The surface this antibody covers on its target, a RidA family protein from Pseudomonadota, is mostly helical. It mixes small hydrophobic side chains with acidic residues and an arginine. The binder is an Fv, a pair of heavy-chain and light-chain variable domains. Nothing here has been tested in an assay: all structures and effects on binding are model predictions.

Target sequence: MNKQHSTGIAEHVGRYADAVEAPAGSRWLYTAGTPGMRADGTLPSDITGQTELAWSNIMTALDKAGMTAADIVKMTHYLVNPADLAACVAVRSRVLGELRPASMLMVVAALPRPDFLVEVEVVAARAAT

Starting design: VH: QVQLVQSGAEVKKPGASVKVSCKGSGYIIKDYFTHWVRQAPGQRLEWIGEISPSFRTRRYNQKFKGRVTLTVDISASTAYMELSSLRSEDTAVYYCARELMIGDHDFFDIWGQGTLVTVSS VL: DVVMTQSPLSLPVTPGEPASISCRSSQSLESGLIIAMLNWYLQKPGQSPQLLIYGVSNRASGVPDRFSGSGSGTDFTLKISRVEAEDVGVYYCMQMNHSPYTFGQGTKVEIK

Numbering runs sequentially along each chain and follows no antibody scheme. At the start, target Arg94 forms salt bridges with heavy-chain Glu50, Glu99 and Asp106, and rests against heavy-chain Phe33. The CDR-H2 loop covers the target from Glu52 to Asp63, while CDR-L1 reaches target Val89. Each variant is built on, and compared with, the best design so far, called the working design.

## Heavy-chain D106V

Suppose D106V is introduced into CDR-H3: what happens to binding? It is predicted to improve, and this variant becomes the working design.

Valine gives up the aspartate's salt bridge to target Arg94 but still lies against that residue, and heavy-chain Met101 gains contact with target Thr48 and Ala90. With two glutamates already pairing with the arginine, a third acid may cost more to strip of water than it repays.

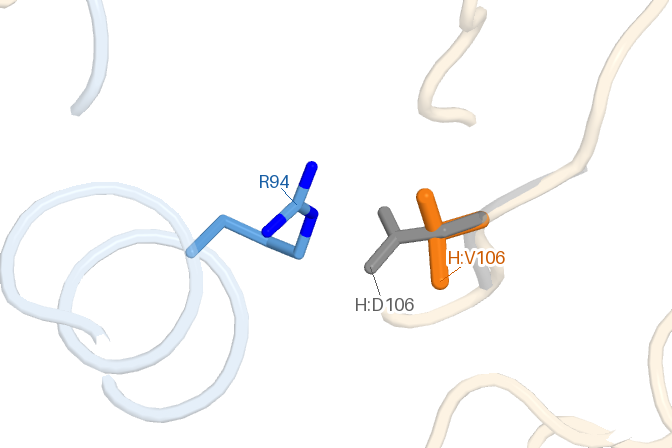
Heavy-chain D106V beside target Arg94, with the old side chain in gray, the new one in orange and the target in blue. Only one of the repeated predictions is pictured each time, with dashes for its possible hydrogen bonds; the discussion ignores those that don't recur across predictions.

## Heavy-chain F55Y + light-chain L33N

Would F55Y + L33N be preferred over the working design? No, its predicted binding is far worse.

In CDR-H2, Phe55 sits against target Glu52, Trp55, Ser56 and Val95, and tyrosine trades Glu52 for Met59. In CDR-L1, asparagine loses the leucine's contact with target Val89 and only grazes Val13. The backbone hydrogen bond from heavy-chain Gly103 to target Thr48 also goes. Both mutations add polarity at hydrophobic contacts, so either could be responsible.

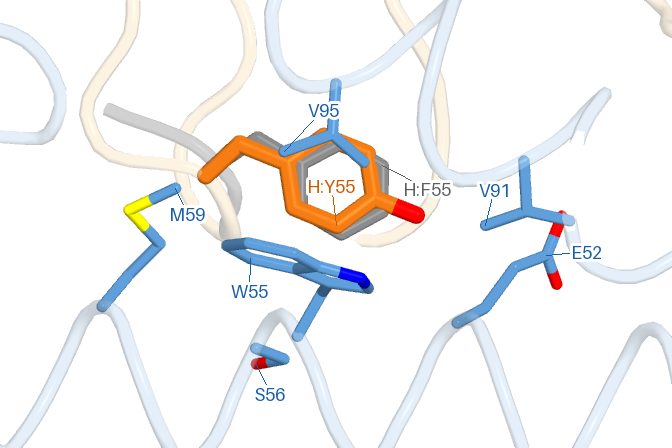
Heavy-chain F55Y among target Glu52, Trp55, Ser56, Met59, Val91 and Val95.

## Heavy-chain F55I

What verdict describes the predicted effect of F55I on binding? Decline, and a steep one, so phenylalanine stays.

Isoleucine touches target Met59 and Val95 but loses Glu52, Trp55 and Ser56. Hydrophobicity alone seems insufficient here: a flat ring probably spans this helical surface in a way that a shorter, branched side chain cannot.

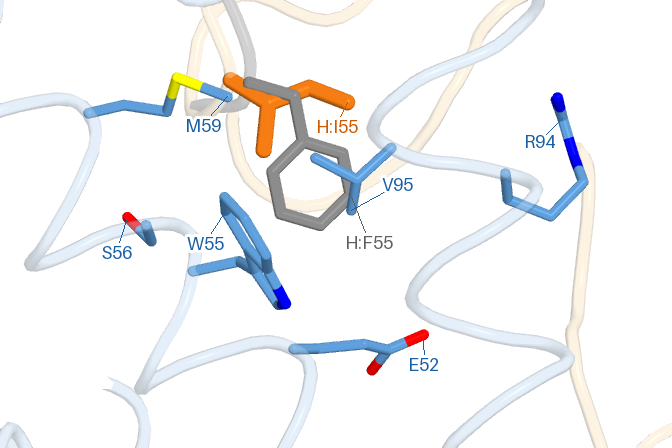
Heavy-chain F55I with target Glu52, Trp55, Ser56, Met59, Arg94 and Val95.

## Light-chain M37Q

What does M37Q do to affinity for the target? It raises the predicted affinity, and the mutation is carried forward.

Both methionine and the more polar glutamine only brush target Ala90 from this CDR-L1 position. Nearby, light-chain Leu33 gains target Leu85, and light-chain Ile34 moves from target Val89 to Arg15, while heavy-chain Arg56 loses contact with target Met59. The loop may settle differently, but the direct contact does not explain the gain.

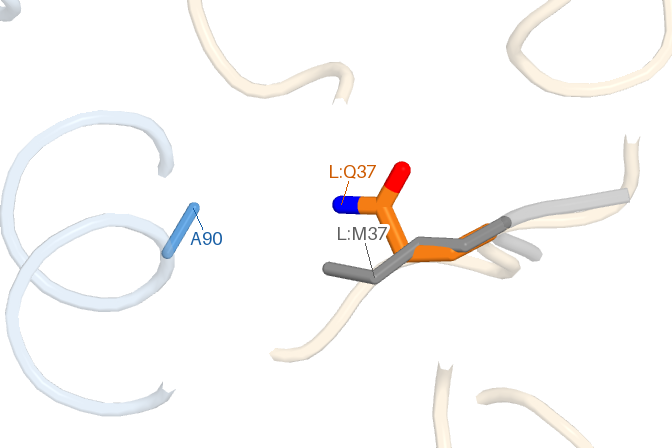
Light-chain M37Q near target Ala90.

## Heavy-chain D104P + light-chain Y101V

Does D104P + Y101V weaken the interaction? No, the modelled interaction tightens, and both mutations join the working design.

Proline in CDR-H3 lies on target Ala86 and Ala87, as aspartate did. Valine in CDR-L3 drops the tyrosine's hydrogen bond to target Arg94, and heavy-chain Glu99 replaces heavy-chain Met101 in packing against that arginine. A rigid, uncharged proline plausibly suits two alanines, though neither mutation is tested alone.

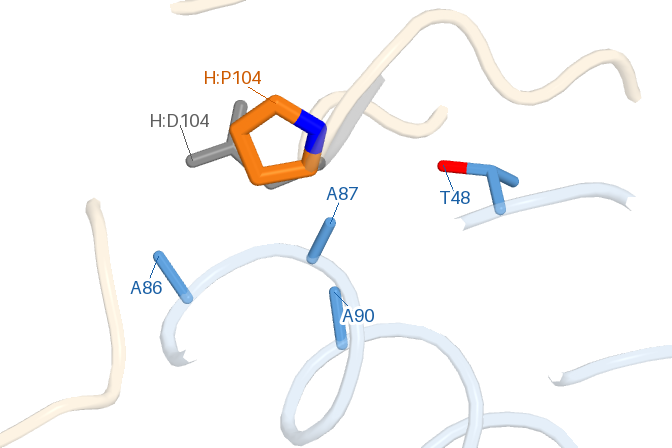
Heavy-chain D104P with target Thr48, Ala86, Ala87 and Ala90.

## Heavy-chain G103Y

Does the G103Y variant lose or gain affinity? It is predicted to lose a great deal, and is set aside.

The glycine's backbone hydrogen bond to target Thr48 disappears. Tyrosine covers target Ala86, Ala87 and Ala90, but its CDR-H3 neighbours Pro104 and Met101 lose those same contacts. The large ring appears to displace a loop that glycine lets sit close.

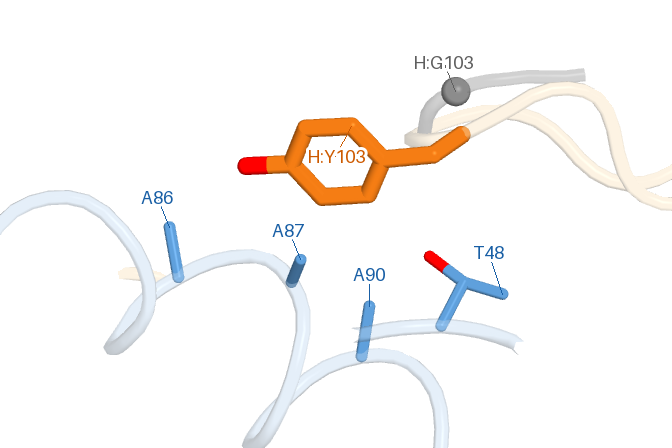
Heavy-chain G103Y near target Thr48, Ala86, Ala87 and Ala90, with the old binder laid onto the new pose.

## Heavy-chain V106W

If V106W is introduced, what happens to binding? It probably weakens, according to the model, so valine stays.

Tryptophan keeps the contact with target Arg94 and reaches Ala90, which heavy-chain Met101 gives up while gaining target Glu52. Heavy-chain His35 adds a hydrogen bond to the arginine, but light-chain Leu33 loses target Leu85. The extra bulk may disturb more packing than it supplies.

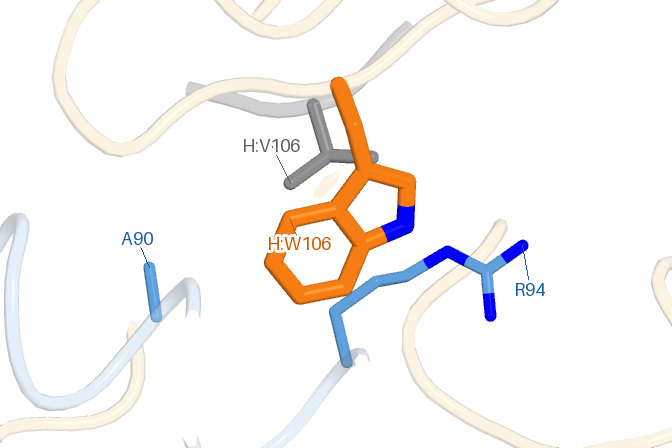
Heavy-chain V106W beside target Ala90 and Arg94.

## Heavy-chain V106D + light-chain M96E

Would V106D + M96E be the better choice for engaging the target? No, the working design is predicted to bind far better.

Heavy-chain Val106 rests on target Arg94, and Met96 in CDR-L3 just reaches it. The variant cannot be placed reliably on the target, so its contacts are unknown. One possibility is that two more acids crowd too much negative charge around a single arginine.

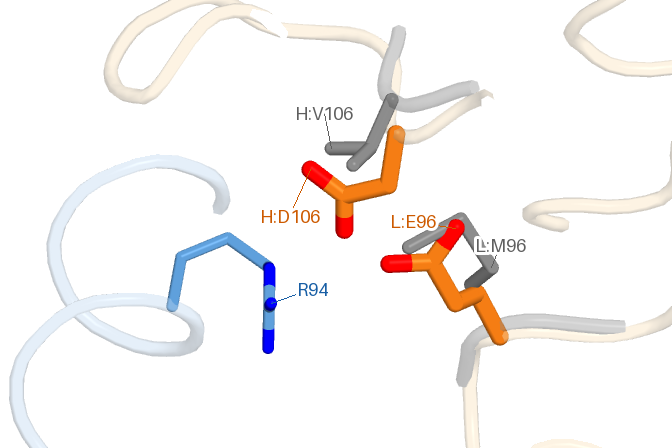
Heavy-chain V106D + light-chain M96E around target Arg94, with the variant laid onto the earlier design's pose.

## Light-chain G32A

What effect is G32A expected to have on binding? None, and the working design stands.

This CDR-L1 glycine has no lasting contact with the target, and alanine only skims target Val13. An extra methyl group at the rim seems to matter little.

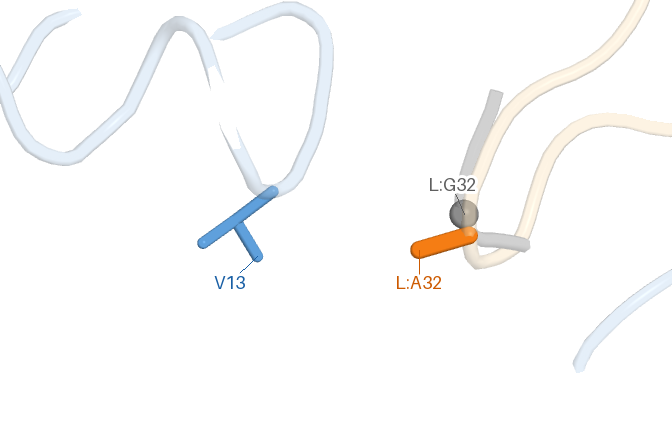
Light-chain G32A near target Val13.

## Heavy-chain R59K + P104E

What does R59K + P104E do to affinity? It reduces the computed affinity, so neither mutation is kept.

Arg59 in CDR-H2 hydrogen-bonds to the backbone of target Arg94 and Val95. Lysine loses those bonds yet keeps a positive charge near the target arginine. Glutamate retains the proline's contacts with target Ala86 and Ala87, but sets a charge against nonpolar side chains. Either change could account for the loss.

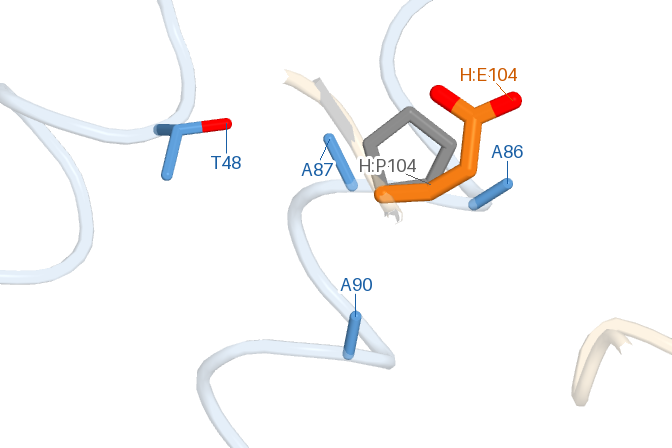
Heavy-chain P104E with target Thr48, Ala86, Ala87 and Ala90.

## Heavy-chain R56L + R59V

Does R56L + R59V weaken the interaction? Yes, greatly in the prediction, and both CDR-H2 arginines stay.

Leucine loses the packing against target Met59 and the salt bridge to Asp63. Valine loses the hydrogen bonds to the target backbone at Arg94 and Val95. Light-chain Leu33 also trades its contact with target Leu85 for a backbone hydrogen bond to Val13. The hydrophobic replacements lack arginine's reach and hydrogen-bond donors, which likely explains the drop, though their shares cannot be separated.

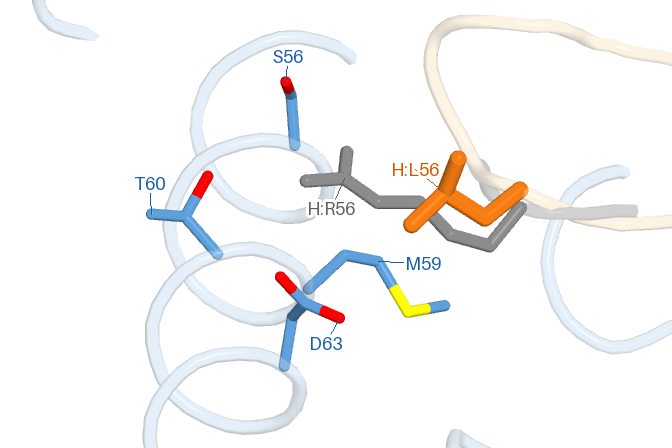
Heavy-chain R56L with target Ser56, Met59, Thr60 and Asp63.

## Heavy-chain R59K + M101R

Does R59K + M101R lose or gain affinity relative to the working design? It loses heavily in the model and is dropped.

Heavy-chain Met101 nestles against target Thr48, Ala90 and Val91. Arginine exchanges these contacts for a salt bridge to target Glu52, bringing positive charge close to target Arg94. Lysine again loses the backbone hydrogen bonds. The new salt bridge apparently cannot repay the combined costs.

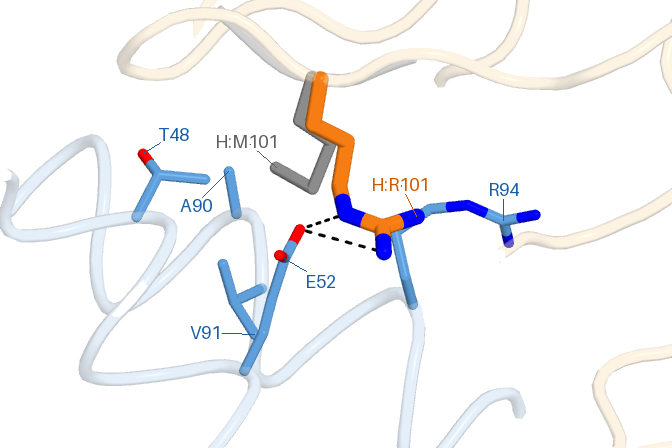
Heavy-chain M101R among target Thr48, Glu52, Ala90, Val91 and Arg94.

## Heavy-chain E99Q + V106M

Suppose CDR-H3 takes on E99Q + V106M: how does binding respond? It is expected to weaken, so the working design is unchanged.

Glutamine turns the salt bridge with target Arg94 into a hydrogen bond. Methionine keeps the valine's contact with that arginine and extends to target Ala90, as tryptophan did. Lost charge pairing, added bulk or both may be to blame.

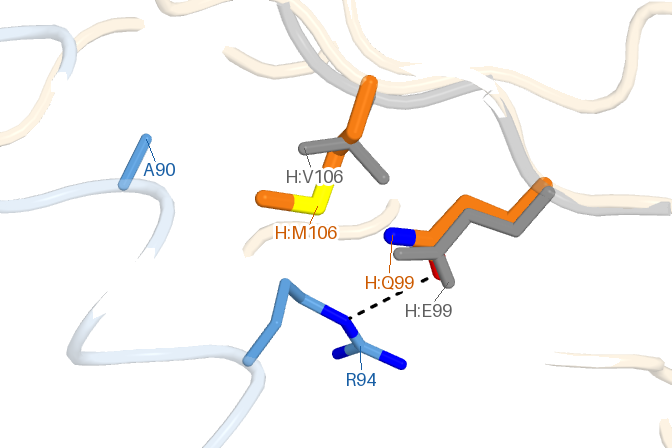
Heavy-chain E99Q + V106M beside target Ala90 and Arg94.

## Heavy-chain F55L + P104N

Would F55L + P104N be preferred over the working design? No, it is predicted to bind far less well.

Leucine holds on to target Trp55, Ser56 and Val95 but loses Glu52, while asparagine keeps the proline's contacts with target Ala86 and Ala87. Heavy-chain Phe33 and Glu99 no longer pack against target Arg94, and light-chain Leu33 leaves target Leu85. Losing the aromatic ring or the proline's stiffness may loosen the wider interface.

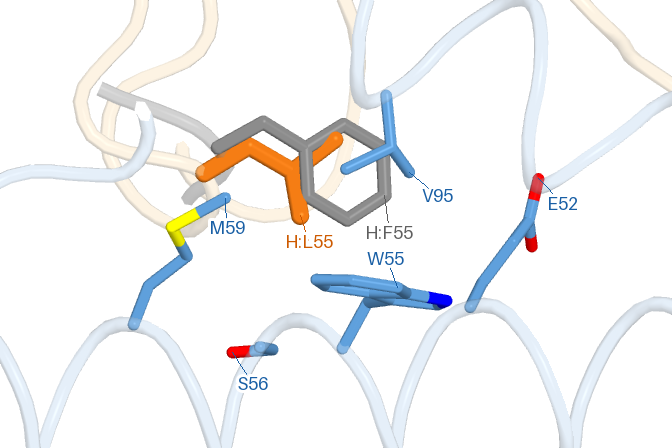
Heavy-chain F55L with target Glu52, Trp55, Ser56, Met59 and Val95.

## Light-chain H98E

What verdict sums up the predicted change in binding with H98E? None, so histidine stays.

This CDR-L3 histidine scarcely reaches target Arg15. Glutamate forms a salt bridge with it, but also sits near the target's own Glu98. The attraction and repulsion may roughly cancel.

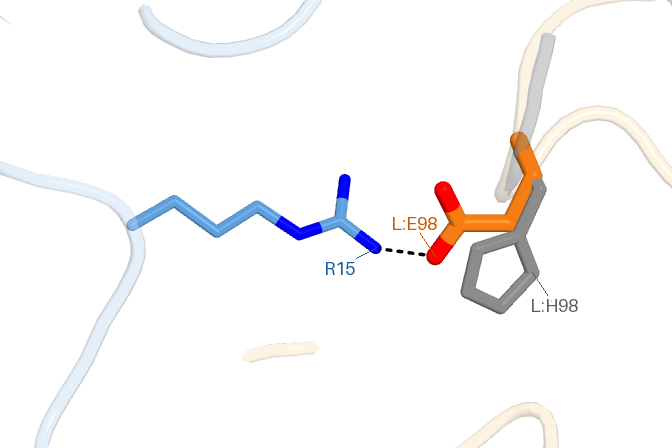
Light-chain H98E beside target Arg15.

## Heavy-chain T57S

What does T57S do to affinity? It leaves the predicted affinity about where it is, and is not adopted.

Threonine in CDR-H2 makes only a glancing contact with target Val95, and serine makes no steady one. The missing methyl group seems to contribute little.

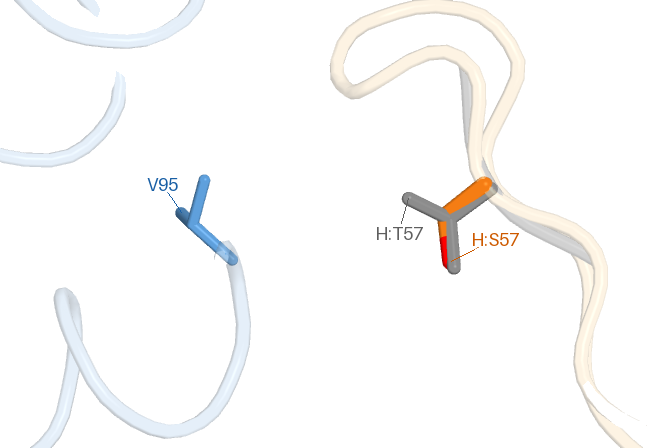
Heavy-chain T57S near target Val95.

## Heavy-chain E50Q

Does E50Q weaken the interaction? Yes, the modelled interaction weakens sharply, and glutamate stays.

The CDR-H2 salt bridge to target Arg94 vanishes, and glutamine finds no stable partner on the target. Because the two side chains are nearly the same size, the negative charge is probably what matters.

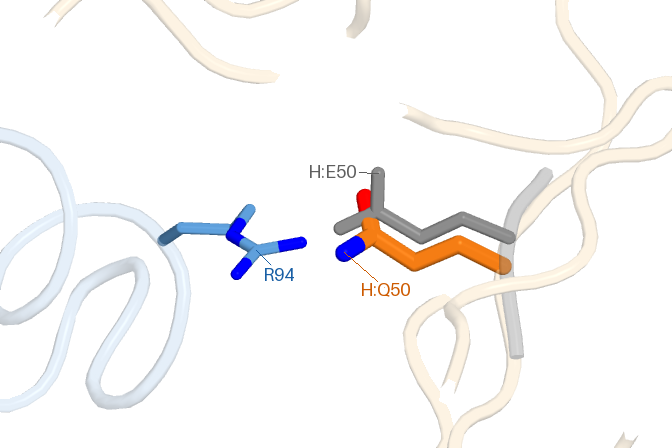
Heavy-chain E50Q beside target Arg94.

## The resulting design

The best design overall carries heavy-chain D104P + D106V and light-chain M37Q + Y101V. It is predicted to bind far better than the start, and its interface is modelled with confidence.

Final sequence: VH: QVQLVQSGAEVKKPGASVKVSCKGSGYIIKDYFTHWVRQAPGQRLEWIGEISPSFRTRRYNQKFKGRVTLTVDISASTAYMELSSLRSEDTAVYYCARELMIGPHVFFDIWGQGTLVTVSS VL: DVVMTQSPLSLPVTPGEPASISCRSSQSLESGLIIAQLNWYLQKPGQSPQLLIYGVSNRASGVPDRFSGSGSGTDFTLKISRVEAEDVGVYYCMQMNHSPVTFGQGTKVEIK

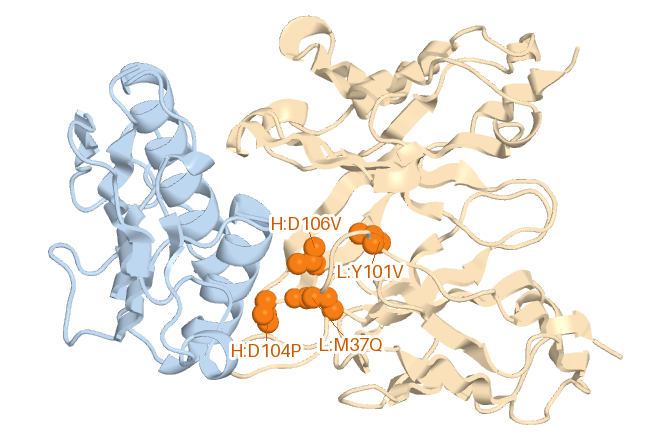
The whole final complex, with the target in pale blue, the binder in pale orange and the side chains that differ from the start as orange spheres.

## What this target wants

The predictions favor an interface built around target Arg94. Heavy-chain Glu50 and Glu99 supply negative charge, while heavy-chain Phe33 and a compact, hydrophobic Val106 pack against the arginine. The case for the acid is clearest at position 50, which is changed alone.

Around that center, the favored heavy chain has phenylalanine at 55 to span the helices, arginine at 56 for target Asp63, and arginine at 59 for the target backbone. In CDR-H3, Met101, Gly103 and Pro104 fit closely over target Thr48 and the alanine-rich helix. The favored light chain has Leu33 against target Leu85 and Val89, along with Gln37 and Val101, which make little or no direct contact. Among these surrounding positions, only heavy-chain 55 and 103 and light-chain 37 are supported by single mutations; the rest are inferred from pairs.

The predictions argue against bulk at heavy-chain 103 or 106, an acid at 106, and replacing the phenylalanine at 55. They also give no reason to chase extra salt bridges where the new charge would sit beside a like charge or displace hydrophobic packing.